# Editing a nanobody against a Nocardioides DUF402 protein

The target was a DUF402 domain-containing protein from Nocardioides, possibly a single domain of it. The binding site lay mostly on β-strands, where aromatic and methionine side chains sat alongside histidines and acidic residues. All structures and binding effects here were predicted by computation, not measured in a laboratory.

Target: MSRRSAMMMEPGTRMTLMCYTDTHGYGWQHVDLFVHDASGHELDWVHWEVSGDGPEIADRVTSRVEPSLRRTSEWRHAVSASGMDYWTADASWEDA

Starting nanobody: QVQLQESGGGLVQAGGSLRLSCAVSGSTVSDYSMGWYRQAPGKQREFVASITRSGRTHYRDSVKGRFTISRDNAKNTVYLQMNSLKPEDTAVYYCNANLFTLGGGPTLEFYWGQGTQVTVSS

Backbone model:
Amino acid sequence: MSRRSAMMMEPGTRMTLMCYTDTHGYGWQHVDLFVHDASGHELDWVHWEVSGDGPEIADRVTSRVEPSLRRTSEWRHAVSASGMDYWTADASWEDA
Amino acid sequence: QVQLQESGGGLVQAGGSLRLSCAVSGSTVSDYSMGWYRQAPGKQREFVASITRSGRTHYRDSVKGRFTISRDNAKNTVYLQMNSLKPEDTAVYYCNANLFTLGGGPTLEFYWGQGTQVTVSS
């Protein structure tokens, strides 16, 4: 079942993809999809595992796992407070 | 500092039940999306269950109907009720907290506990 059908979509809803370098060696490499309302309140958080770090693998696995999900911006790099490299991008569901 | 402490692991026979607890200190559990993950030796850590800040729950397919995640804000604790346990559920179970904040500059908080061993004997 697609994660799309489980999500509530209101006007002004924002979806954000996130991926990481596993800098601290936790052994969990994943892509997140965060969903926020227009006020920035989190509505949902889902994720899927990937086989490696960074945006290229994130895009490849995401296209297989959620083929209706489209990244709609470039990946933007950031560093968390604990020194973990991560990237974010905007996303939207494609219409059928 | 935010700290997560898992408890409730142990040895149990197949078909049995355990309840794991993840006590949060240094912050308020309701500020985070919380999850349970597990790792067997030599394997990547894998998703088990999550409860979002809004209260939505998600489960790995292989545990649906057997495991239930819940949150008790008054006790600042997240639980994983594990029923109908199988030998393949044997792993170290980790609690995770995350908060991604949008706004003028996106920020990410991401915390792991130290884990609790669950061993299911056949």
């Amino acid at each position: 079942m697609s994660r799309r059908s489980a999500m509530m979509m209101e006007p002004g809803t924002r979806m954000t993809l996130m991926c990481y370098t596993d800098t601290h060696g936790y052994g969990w490499q994943h892509v997140d999809l965060f969903v926020h309302d227009a006020s920035g309140h989190e509505l949902d958080w889902v994720h899927w595992e990937v086989s490696g770090d960074g945006p290229e693998i994130a895009d490849r696995v995401t296209s297989r796992v959620e083929p209706s999900l489209r990244r709609t911006s470039e990946w933007r790099h950031a560093v968390s407070a604990s020194g973990m490299d991560y990237w974010t991008a905007d996303a939207s569901w494609e219409d059928a | 500092q935010v700290q997560l402490q898992e408890s409730g692991g142990g040895l149990v026979q197949a078909g049995g039940s355990l309840r794991l607890s993840c006590a949060v200190s240094g912050s308020t559990v309701s500020d985070y999306s919380m999850g349970w993950y597990r790792q067997a030796p030599g394997k990547q850590r894998e998703f088990v269950a999550s409860i979002t800040r809004s209260g939505r729950t998600h489960y790995r397919d292989s545990v649906k109907g057997r495991f239930t995640i819940s949150r008790d804000n008054a006790k600042n604790t997240v639980y994983l009720q594990m029923n109908s346990l199988k030998p393949e559920d044997t792993a170290v179970y980790y609690c995770n907290a995350n908060l991604f904040t949008l706004g003028g500059g996106p920020t990410l908080e991401f915390y792991w506990g130290q884990g609790t061993q669950v061993t299911v004997s056949s």

Numbering runs sequentially along each chain, without an antibody scheme. Every edit was made in the binder, on the running best, which was initially the starting nanobody.

## 1. Arg56Met

Arg56, in CDR2, packed against target Asp44 and formed a salt bridge with it. The predicted interaction was essentially unaffected by the edit, which was not kept. Methionine preserved the packing without the charge, suggesting that the bridge contributed little.

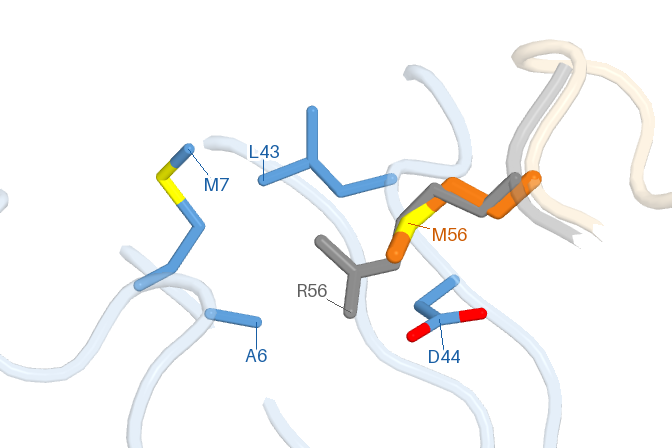
Arg56Met near target Leu43 and Asp44, with the old side chain gray, the new one orange and target residues blue. Here and below, any dashes link polar atoms that lie close in one sampled model; the text goes by what most predictions agree on, which may be fewer bonds.

## 2. His58Lys and Leu108Ile

His58, in CDR2, hydrogen-bonded to target Asp44 and touched Val46, while Leu108, in CDR3, lay against target Met18, Tyr20 and Tyr86. Given both edits, the model expected improved binding, and this mutant became the running best.

Ile108 kept those partners and added target Phe34. Lys58 lost the histidine's contacts and sat near the like charge of target Arg3. A snugger hydrophobic fit at 108 was plausible, but neither edit was tested alone.

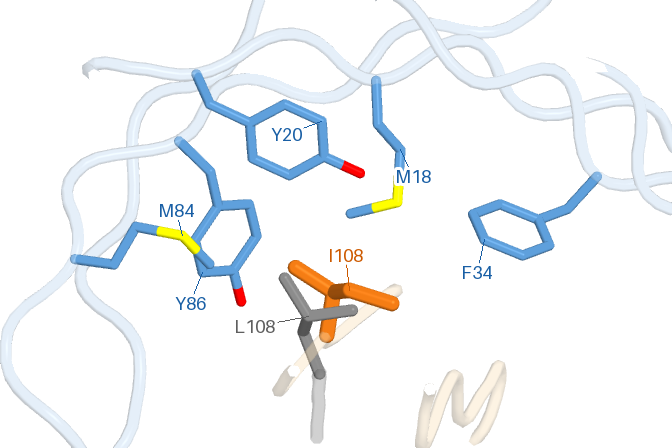
Leu108Ile among target Met18, Tyr20, Phe34 and Tyr86.

## 3. Thr107Arg

Thr107, in CDR3, only grazed target Met18 and Tyr86. Set against the running best, the mutant was a far weaker predicted binder and was discarded. Arginine merely brushed Tyr86, while binder Asn98 lost target Phe34 and binder Phe110 lost target Trp28. The loop may have shifted, since the local contacts hardly explained the drop.

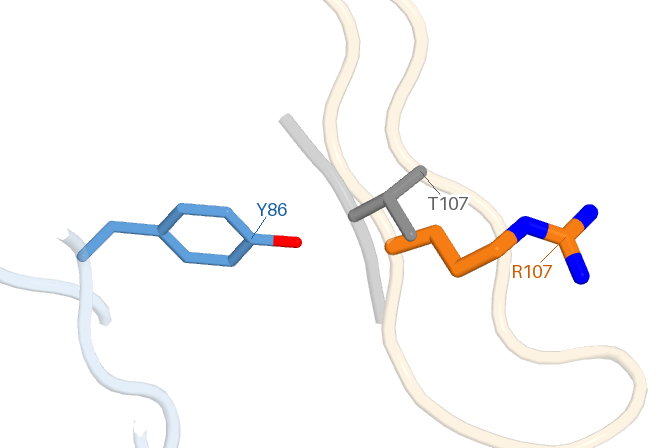
Thr107Arg beside target Tyr86.

## 4. Lys58His and Phe100Pro

Lys58 lay near target Arg3, and Phe100, in CDR3, packed against target Thr16, Met18, Phe34 and His36. The mutant performed worse than the running best in the model and was dropped. His58 regained target Asp44 and Val46, but Pro100 made no stable contact. Losing the ring was the likelier cause, though the pairing left this uncertain.

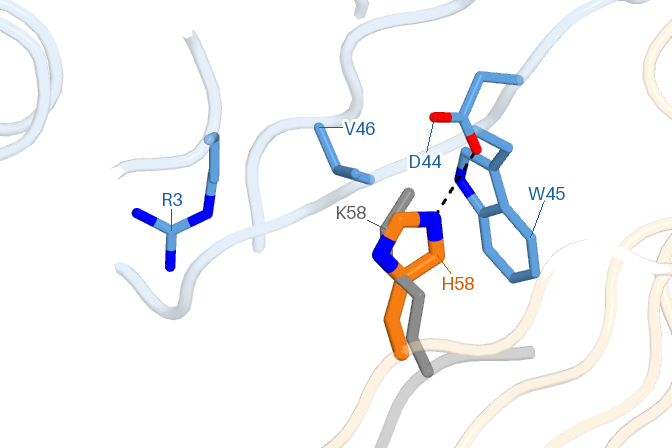
Lys58His near target Arg3, Asp44 and Val46.

## 5. Arg53Tyr and Phe110Leu

Arg53, in CDR2, formed a salt bridge with target Glu42, and Phe110, in CDR3, nestled among target Tyr20, Trp28, His30 and Met84. The predicted interaction suffered severely, and both edits were rejected. The model could not place the binder reliably, so either edit might have been responsible.

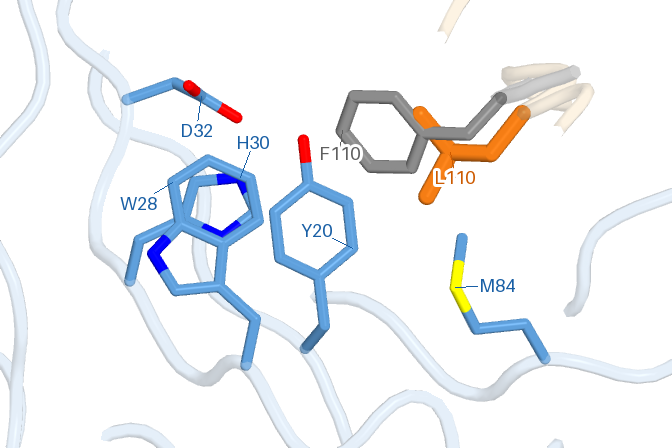
Phe110Leu near target Tyr20, Trp28, His30 and Met84.

## 6. Phe110Leu

Here only Phe110, with those same four partners, was changed. The model expected greatly diminished binding, and the running best stood. Again no dependable pose emerged, so this edit sufficed without Arg53Tyr. Leucine is hydrophobic, but probably lacked the broad, flat face that these mostly aromatic neighbors favored.

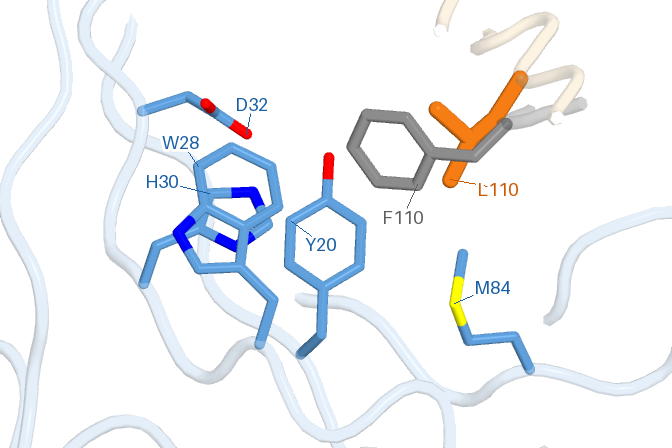
Phe110Leu alone, with target Tyr20, Trp28, His30 and Met84.

## 7. Arg56His

Arg56 now hydrogen-bonded to the backbone of target Leu43 and lay near target Arg3. The mutant was a roughly equivalent predicted binder and was not adopted. Histidine only skimmed Leu43, again suggesting that little depended on this side chain.

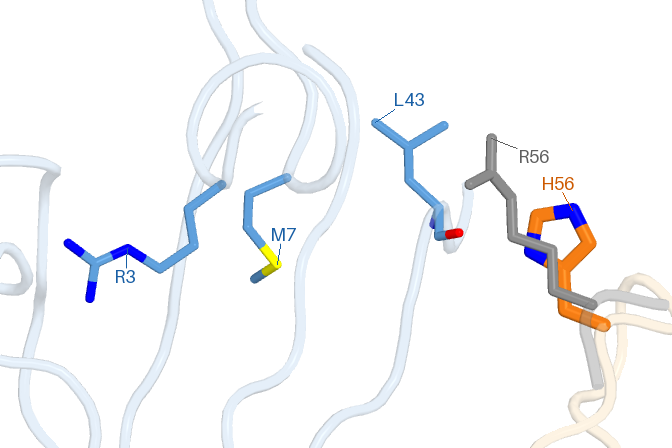
Arg56His near target Arg3, Met7 and Leu43.

## 8. Phe100Met and Ile108Leu

Phe100 covered target Thr16, Met18, Phe34 and His36, while Ile108 touched target Met18, Tyr20, Phe34 and Tyr86. The mutant performed far worse in the model and was set aside.

Met100 kept the ring's partners and added target Thr88, but Leu108 lost Tyr20 and Phe34. Binder Glu109 also lost hydrogen bonds to target Ser80 and Ala81. CDR3 may have seated less well, although the blame could not be divided between the edits.

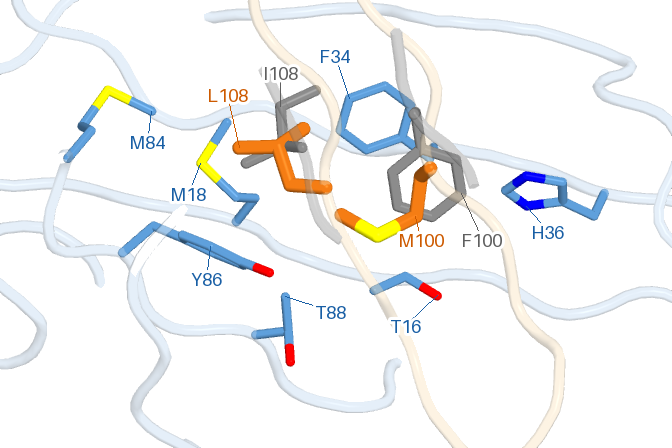
Phe100Met and Ile108Leu against target Met18, Phe34, His36 and Tyr86.

## 9. Lys58Arg and Leu102Pro

Lys58 still sat near target Arg3, and Leu102, in CDR3, touched target Arg14 and His36. The predicted interaction benefited, and both edits entered the running best.

Arg58 formed a salt bridge with target Asp44 and packed on Val46, while Pro102 rested against target His36 and Gly40. Better charge pairing, a stiffer loop or both could have helped.

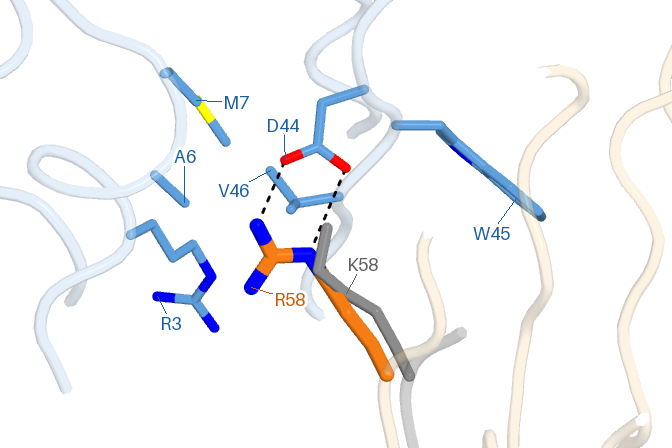
Lys58Arg near target Arg3, Asp44, Trp45 and Val46.

## 10. Phe110Pro

Phe110 remained among target Tyr20, Trp28, His30 and Met84. With proline there, the model expected much poorer binding, and the edit was rejected. Pro110 reached only Tyr20 and Met84, and binder framework residue Arg45 lost its hold on target Tyr26 and Gly27. As with leucine, a smaller, nonaromatic side chain seemed unable to fill the site.

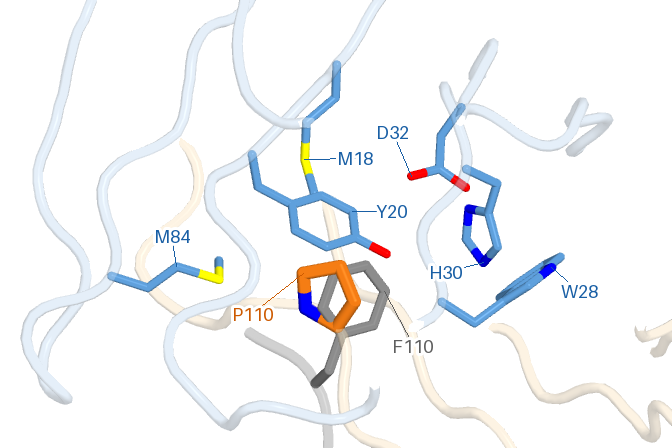
Phe110Pro among target Tyr20, Trp28, His30 and Met84.

## 11. Asn96Met

Asn96, at the base of CDR3, made only glancing contact with target Trp28. The mutant was a stronger predicted binder and became the running best. Methionine packed against target Trp28 and Trp45, and binder Arg58 gained a hydrogen bond to the Trp45 backbone. A longer, flexible, nonpolar side chain probably filled space that asparagine had left between the tryptophans.

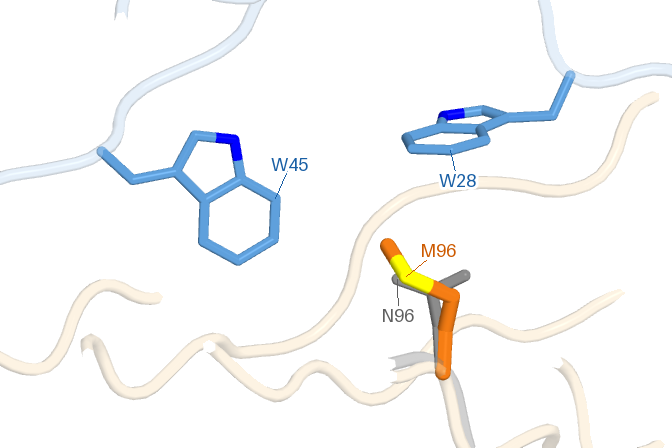
Asn96Met with target Trp28 and Trp45.

## 12. Arg56Asn and Gly104His

Arg56 was again salt-bridged to target Asp44, while Gly104, in CDR3, scarcely met target Arg76. The mutant performed on par with the running best in the model, and neither edit was retained. Asn56 hydrogen-bonded to Asp44, and His104 stayed just as peripheral as glycine, consistent with two tolerant positions.

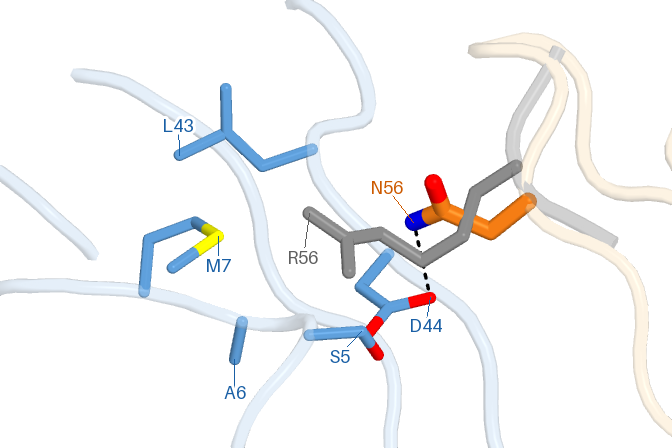
Arg56Asn near target Leu43 and Asp44.

## 13. Pro102Ser

Pro102 leaned on target His36 and Gly40. The predicted interaction was little changed, so proline stayed. Serine hydrogen-bonded to His36 and the Gly40 backbone, perhaps compensating for the lost packing. Proline's rigidity therefore appeared dispensable.

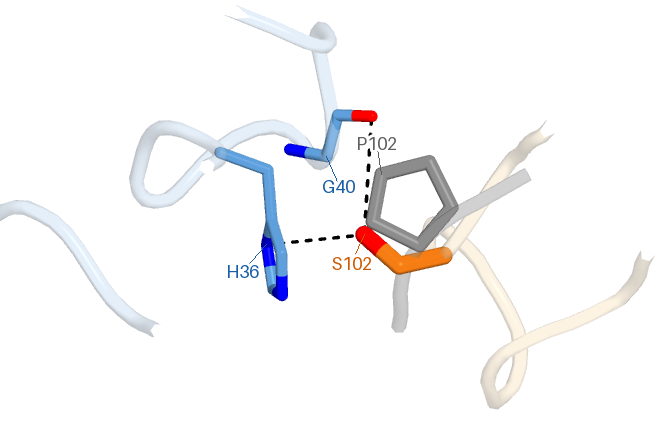
Pro102Ser beside target His36 and Gly40.

## 14. Phe100Tyr

Phe100 still contacted target Thr16, Met18, Phe34 and His36. Given tyrosine, the model expected largely unaltered binding, and phenylalanine was retained. The ring still packed on Met18, Phe34 and His36, and the residue hydrogen-bonded to Thr16 and His36. Those bonds may only have repaid the cost of taking a hydroxyl out of water.

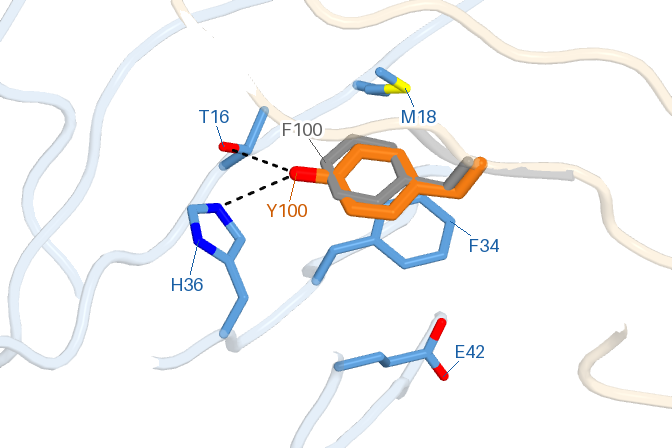
Phe100Tyr among target Thr16, Met18, Phe34 and His36.

## 15. Phe100Pro

This time Phe100, in the same patch, was replaced by proline alone. The mutant was a far weaker predicted binder and was discarded. Proline abandoned the patch and only grazed target Glu42, while binder Arg53 and Arg58 lost hydrogen bonds. Removing the ring and constraining the backbone probably unseated the loop.

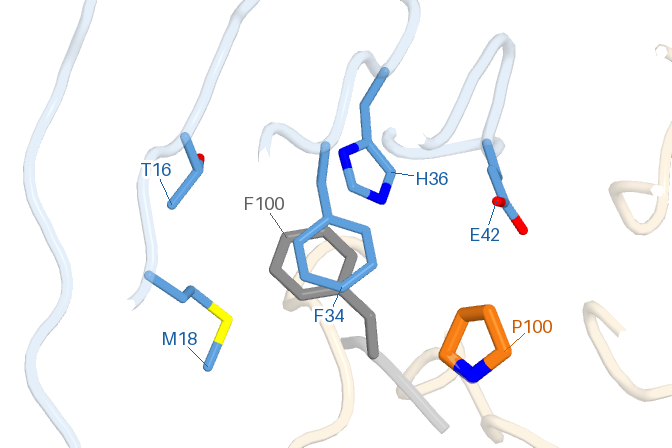
Phe100Pro near target Met18, Phe34, His36 and Glu42.

## 16. Arg53Gln

Arg53 met target Glu42 through packing, a backbone hydrogen bond and a salt bridge. The mutant performed about as well as the running best in the model and was not adopted. Glutamine kept everything except the bridge, suggesting that the charge was unnecessary.

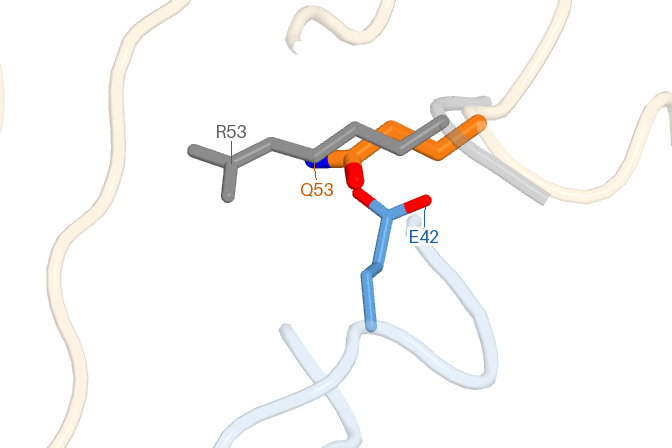
Arg53Gln beside target Glu42.

## What the target favored

The overall best was mutant 11, carrying His58Arg, Asn96Met, Leu102Pro and Leu108Ile. Its interface was modelled with confidence, and its predicted binding was far better than the starting nanobody's.

Final nanobody: QVQLQESGGGLVQAGGSLRLSCAVSGSTVSDYSMGWYRQAPGKQREFVASITRSGRTRYRDSVKGRFTISRDNAKNTVYLQMNSLKPEDTAVYYCMANLFTPGGGPTIEFYWGQGTQVTVSS

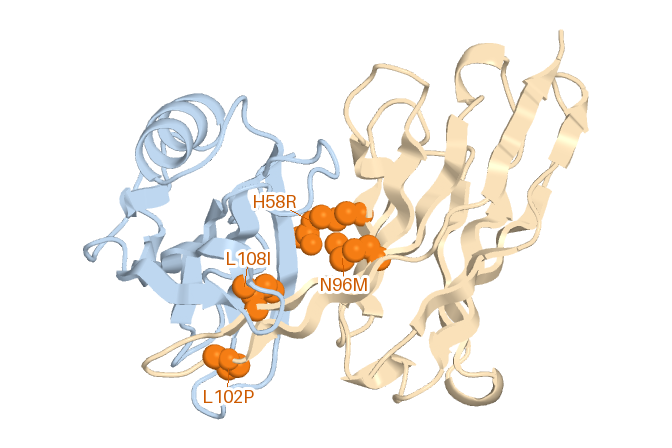
The final complex, with the target pale blue, the binder pale orange and side chains differing from the start as orange spheres.

The predictions favored nonpolar packing by CDR3 across the target's strands. That meant phenylalanine at binder position 110 against target Tyr20, Trp28, His30 and Met84, and phenylalanine or tyrosine at 100 against target Met18, Phe34 and His36. Methionine at 96, spanning target Trp28 and Trp45, was the only gain from a single edit. Ile108 against the target's hydrophobic patch and Arg58 opposite target Asp44 belonged to favored designs, but neither was isolated.

Binder framework residues Tyr37, Arg45, Phe47 and Trp112 also lined the interface but were never edited. Positions 53, 56 and 102 tolerated some alternatives, and the salt bridges at 53 and 56 appeared optional. The predictions argued against leucine or proline at 110, proline at 100, arginine at 107, and the combination of Met100 with Leu108.